Changing a minibinder against a Heteroderinae HMG box protein

The target is an HMG box domain-containing protein from Heteroderinae, or possibly one domain of it. All structures and outcomes here are computed rather than measured, with each predicted complex judged at its binding interface.

Target sequence: MSHSTSEYNELDEPKPAQTSFFLWMNENREKFYEPGMTQADVAKAAGAEWRRMPESEKAKWGQKSAEDKERFAQELSEQRERQHEAE

Starting design: DVVIVVDIDDEDDVEVFIDAVMFIIENSGTMTTTSIRTMTSTITKLLRKNKNKKIRRSARYVLRRLRRLLRRQ

Predicted structure:
């Protein structure tokens, strides 16, 4: 391994489970883009719409988020095994 | 400069904010040092006040990403 091994140790932490909002925002992001918008403008517009959405519409994204929680739990378990083996 | 308002006492608002920052990080090619510093300051404030383990985990992850970007400035 090169000198960048320490960066891999910092990147060995799994990405936290994606929320319902994050998954929805990524699926729907194209409808928020308009000429001149920054990514911050896009995220602000998406957040405002999410806050107005009824819970019934948010619920299907809750299931997708629950599936990602399983991915996160699996990756976290694998990280802990690697740390124990390195001890 | 990024202007995103967050109600620190509203955990749904805090969660949306953290996700918005992550979205910006993943989708912006170049960010100004001022924008990165502003987001870093806000996330640090959230970590000081929020006790929710899920929120704190996400905030720490985002903060780590922001600090890496600052080192490249």
């Amino acid at each position: 391994m090169s000198h960048s091994t320490s960066e891999y140790n910092e990147l060995d932490e799994p990405k936290p489970a994606q929320t319902s909002f994050f998954l929805w925002m990524n699926e729907n992001r194209e409808k928020f883009y308009e000429p001149g918008m920054t990514q911050a403008d896009v995220a602000k517009a998406a957040g405002a719409e999410w806050r107005r959405m009824p819970e019934s519409e948010k619920a299907k994204w809750g299931q997708k988020s629950a599936e990602d929680k399983e991915r996160f739990a699996q990756e976290l378990s694998e990280q802990r095994e690697r740390q124990h083996e390195a001890e | 400069d990024v202007v995103i308002v967050v109600d620190i006492d509203d955990e749904d608002d805090v969660e949306v904010f953290i996700d918005a920052v992550m979205f910006i990080i993943e989708n912006s090619g170049t960010m100004t040092t001022t924008s990165i510093r502003t987001m870093t300051s806000t996330i640090t404030k959230l970590l000081r006040k929020n006790k929710n383990k899920k929120i704190r985990r996400s905030a720490r992850y985002v903060l780590r990403r922001l600090r890496r970007l600052l080192r490249r400035q």

The 73-residue binder meets the target mainly through helices 1 and 3. On helix 1, V16, D19 and M22 cover target F21 and F22, while F23 sits among target M25, R29, Q39 and V42. Around them, D13 and E26 form salt bridges with target R51 and K15, and D19 and N27 hydrogen-bond to target T19 and R29. On helix 3, R57 rests against target F72, Y61 lies along target loop residues K15 and P16, and R64 pairs with target E13.

This design is the first running best, and a mutant's changes carry forward only if it takes that place. Residues belong to the binder unless marked as the target's.

1. With N27Q in helix 1 and R57W in helix 3, the modelled interface deteriorates. The tryptophan keeps arginine's contact with target F72 and also reaches target E13, P16 and L76. The longer amide at 27, however, loses the hydrogen bond to target R29, which may outweigh the added packing.

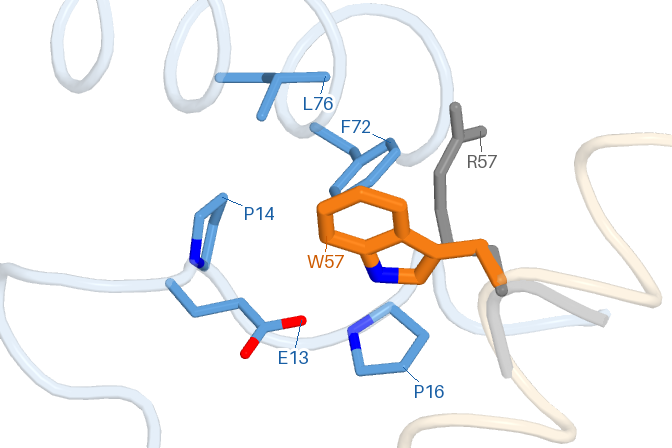
R57W beside target E13, P16, F72 and L76, with the old side chain gray, the new one orange and target residues blue. Here and below, any dashes link polar atoms that lie close in one sampled model; only those that persist from model to model count as bonds in the text.

2. V16L, F23Q and I24Y, all in helix 1, make the design less likely to bind, by the model. L16 adds target W50, but Y24 loses target A40, and Q23 leaves the phenylalanine's site to touch target F22. Replacing a well-surrounded ring with a polar amide is a plausible cause, though the changes are not separated.

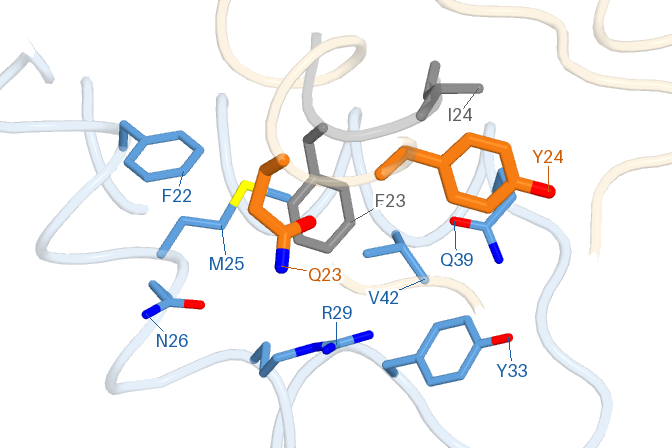
F23Q and I24Y with target F22, M25, R29, Q39 and V42.

3. V3I, in the N-terminal loop, leaves the modelled interface about the same. Valine only grazes target K44 and isoleucine makes no lasting contact, so the extra carbon seems to have little to act on.

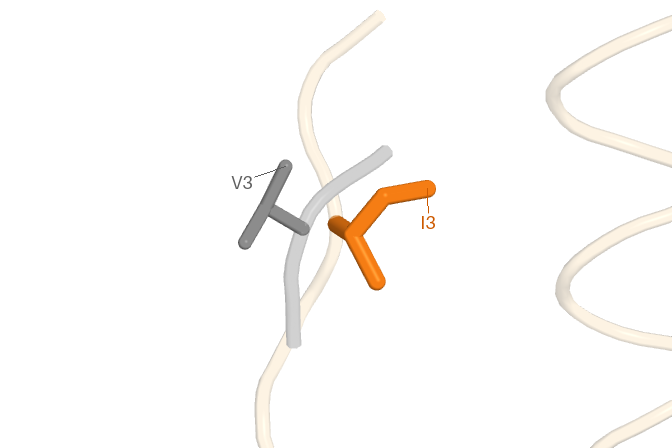
V3I, with no target residue near enough to draw.

4. The mutant combining loop change S28K with R64M in helix 3 is less likely to bind, by the model. Lysine gives up serine's faint contact with target Q39. Methionine trades the salt bridge to target E13 for a nonpolar contact with target L11, possibly a poor exchange beside this acidic loop.

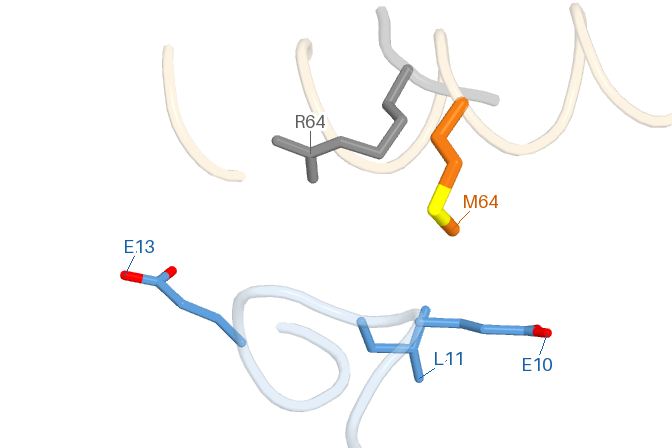
R64M near target E10, L11 and E13.

5. When V16W and I24F in helix 1 join Y61L in helix 3, the modelled interface deteriorates sharply. The original residues touch target F21, target Q39 and A40, and target K15 and P16, respectively. The mutant cannot be placed reliably on the target, so contacts cannot show which change is responsible.

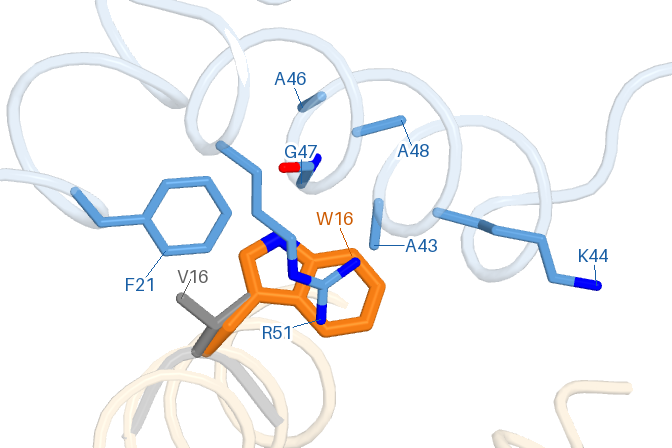
V16W laid onto the earlier design's pose, near target F21, A43, G47 and R51.

6. F23S alone, in helix 1, makes the design far less likely to bind, by the model. No dependable pose is found. Small, polar serine presumably cannot fill the space among target M25, R29, Q39 and V42, which suggests that the phenylalanine anchors the helix.

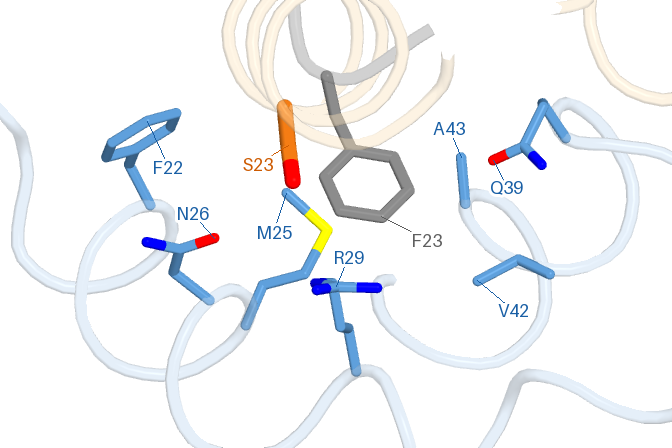
F23S among target M25, R29, Q39 and V42.

7. With D12E in helix 1 and K54E in helix 3, the modelled interface improves. Aspartate has no regular partner, whereas the longer glutamate forms a salt bridge with target K58. At 54, reversing the charge removes a likely repulsion from target K69, although E54 hardly reaches it. Either change could be responsible, and both enter the running best.

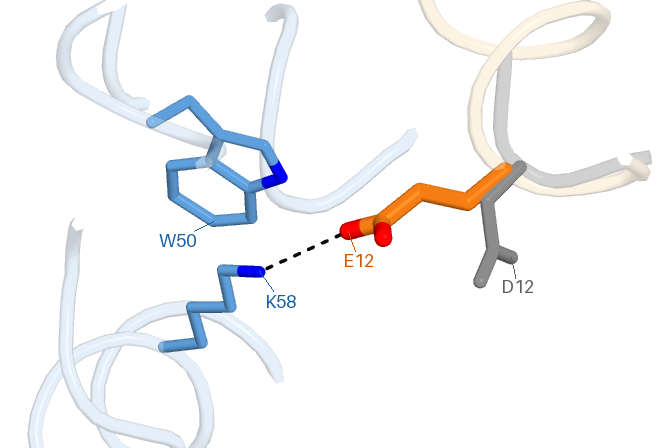
D12E with target W50 and K58.

8. A20K in helix 1 yields a mutant that is more likely to bind, by the model, and is kept. Alanine scarcely reaches target F21 and A43, while lysine lies against both, probably using its hydrocarbon stem to fill a gap. F23 also gains target A43 and Y61 gains target L11, although E12 loses its bridge to target K58.

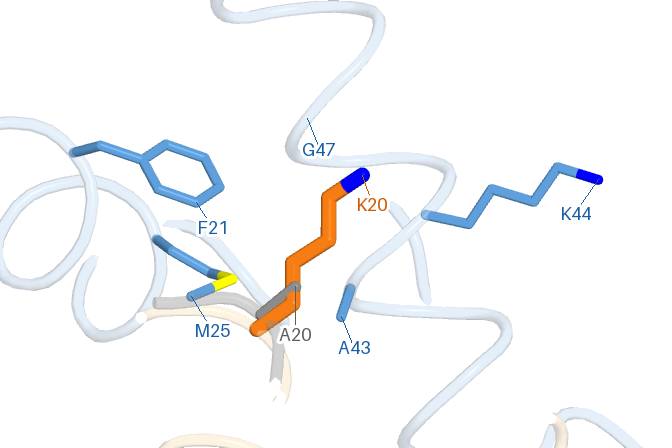
A20K beside target F21, M25 and A43.

9. After I4L in the N-terminal loop, the design is about as likely to bind, by the model. Contact with target A40 weakens, and Y61 and R65 lose some contacts along the target's N-terminal stretch. These appear to matter little, and the running best stands.

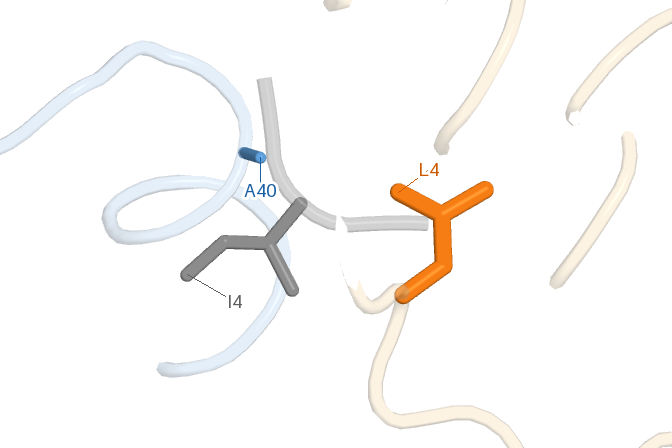
I4L near target A40, with the old binder laid onto the new pose.

10. Pairing F23L in helix 1 with R68N in helix 3 makes the modelled interface deteriorate greatly. Leucine retains target M25, R29 and A43 but loses target N26, Q39 and V42, while N68 keeps only a trace of arginine's contact with target E10. Hydrophobicity without the ring's reach may be insufficient at 23, though R68N could contribute.

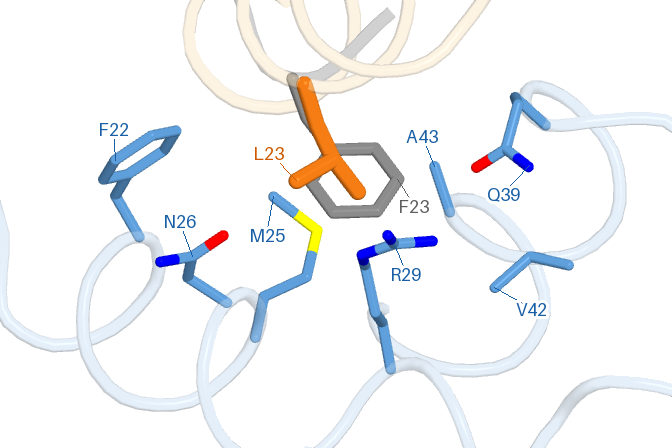
F23L among target M25, N26, R29, Q39, V42 and A43.

11. N27L in helix 1 and R65M in helix 3 leave the design much less likely to bind, by the model. Leucine still touches target Q39, but its side chain cannot hydrogen-bond to target R29, and M65 loses target L11. The same bond disappears with N27Q, hinting that asparagine's length and polarity both matter, although neither mutant isolates it.

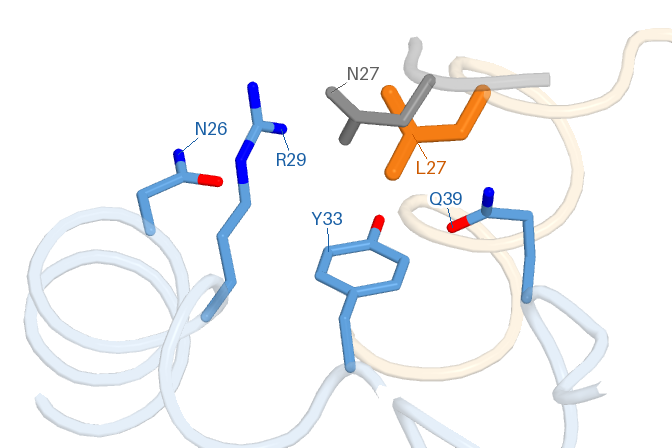
N27L with target N26, R29, Y33 and Q39.

12. The modelled interface improves with loop change I4P, V16W in helix 1 and S58R in helix 3. Tryptophan extends valine's contact with target F21 to target W50 and R51. Arginine settles against target P16 and T19, where serine only brushes the proline, and P4 lets go of target A40. The added coverage may explain the gain, and all three changes carry forward. Since V16W also appears in mutant 5, its surroundings or companion changes probably account for the contrast.

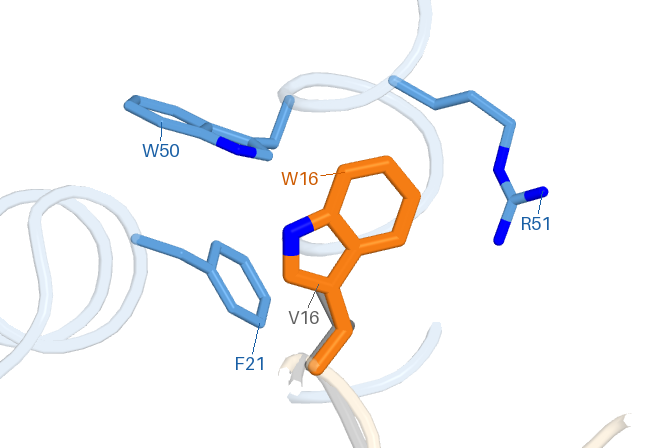
V16W beside target F21, W50 and R51.

13. W16Y and K20R, both in helix 1, make the design less likely to bind, by the model. Tyrosine keeps the same neighbours and adds a hydrogen bond to target W50. Arginine stays against target F21 and A43 without lysine's close approach to positive target R51. Apart from R57 losing target P16, the contacts offer no explanation.

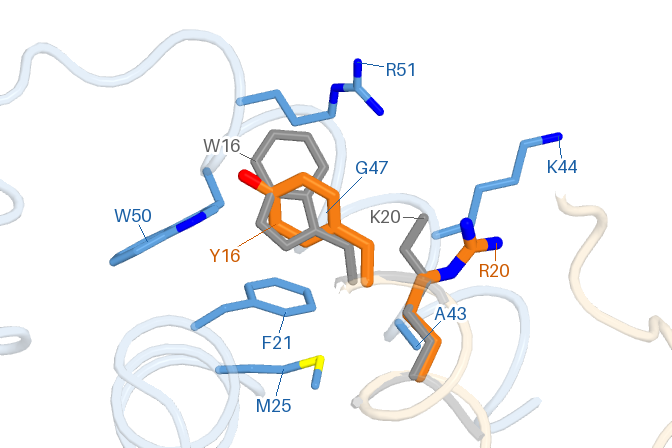
W16Y and K20R with target F21, A43, W50 and R51.

14. With W16M and I18V in helix 1, the modelled interface improves, and both changes are kept. Flexible methionine retains target F21, W50 and R51 and adds target G47, perhaps fitting more closely than a rigid ring. D10 and E12 also gain salt bridges to target R51. Position 18 has no stable target contact before or after, though an indirect effect is possible.

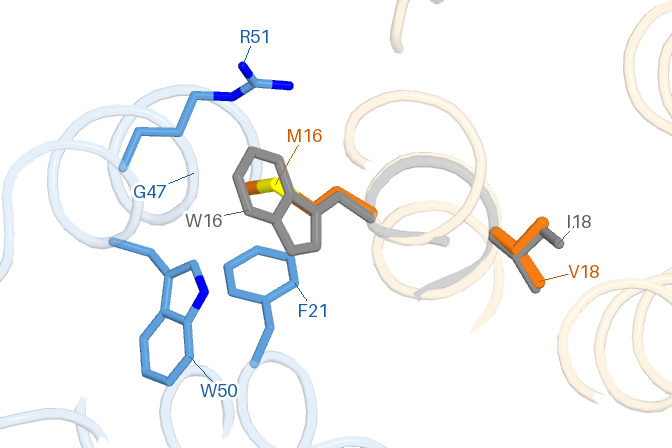
W16M and I18V with target F21, G47, W50 and R51.

15. E26L in helix 1, together with E54D and R65Q in helix 3, leaves the modelled interface essentially level and is not kept. Leucine exchanges the salt bridge to target K15 for contact with target F22. D54 loses a marginal contact with target K69, and position 65 has no consistent partner in either design.

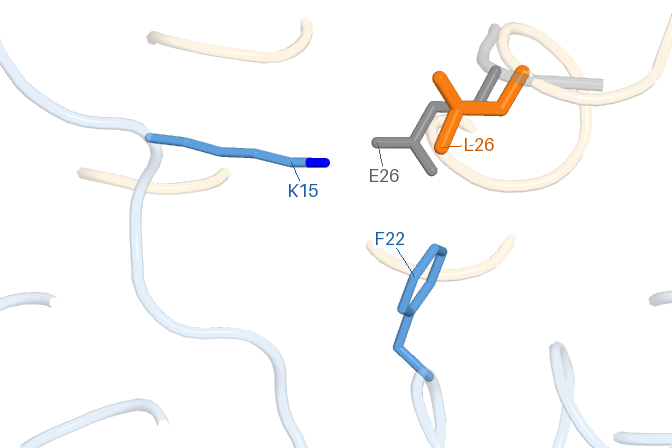
E26L near target K15 and F22.

16. The helix 3 mutant R57G with R64K is about as likely to bind as the running best, by the model, and does not replace it. Glycine loses target F72 and most contact with target P16. Lysine preserves the bridge to target E13 and adds target L11. Set beside R64M, this suggests that positive charge is what counts at 64.

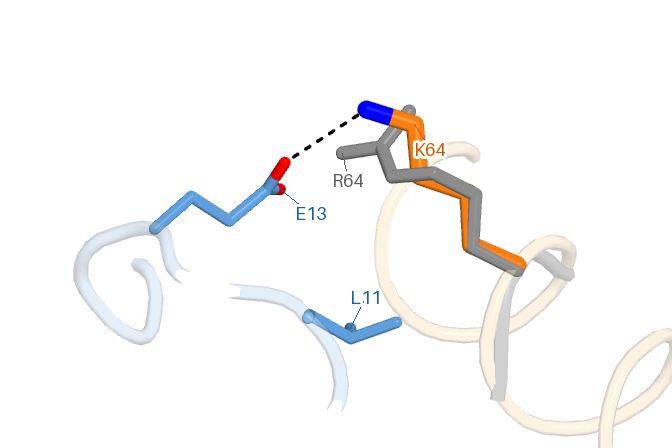
R64K beside target L11 and E13.

17. E12K and E26V in helix 1 make no clear difference to the modelled interface, and neither is kept. Their salt bridges to target R51 and K15 vanish, as does D10's to target R51, while N27 gains a hydrogen bond to target N26. The bridges may be worth little, or the new bond may compensate.

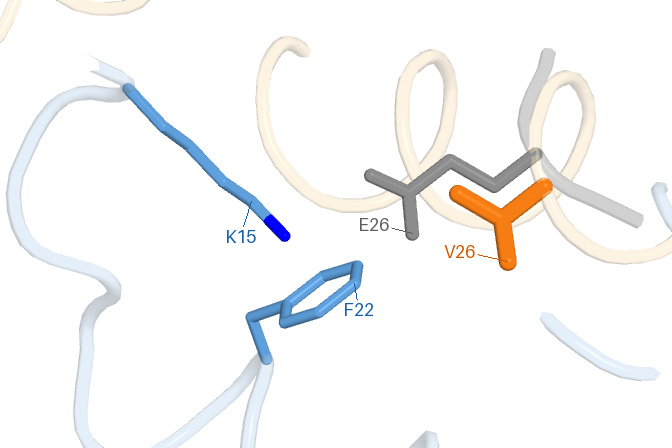
E26V near target K15 and F22.

The best design overall is mutant 14, which carries I4P, D12E, V16M, I18V, A20K, K54E and S58R. By the model, it is far more likely to bind than the starting design, and its predicted interface is confident.

Final design: DVVPVVDIDDEEDVEMFVDKVMFIIENSGTMTTTSIRTMTSTITKLLRKNKNKEIRRRARYVLRRLRRLLRRQ

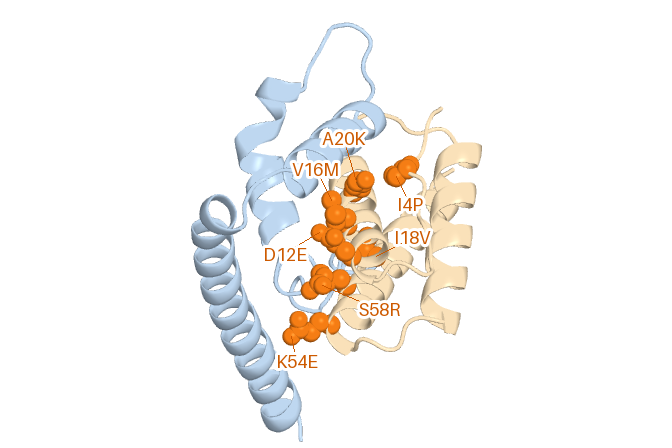
The final complex, with the target pale blue, the binder pale orange and side chains that differ from the start as orange spheres.

Against this target, the predictions favor an interface built around helix 1. The clearest preference is phenylalanine at 23, against target M25, R29, Q39, V42 and A43. Lysine at 20, lying along target F21 and A43, helps on its own. Combined changes suggest a long, flexible nonpolar side chain at 16 for target F21, G47 and W50, and asparagine at 27 to hydrogen-bond with target R29.

On helix 3, again judging from combined changes, the predictions favor a positive residue at 64 for target E13, arginine at 58 against target P16 and T19, and an acidic residue at 54 near target K69. Positions 3, 4, 12, 26 and 57 appear more tolerant. The changes to avoid are shrinking F23 or making it polar, giving up the hydrogen bond at 27 and, more tentatively, removing the charge at 64.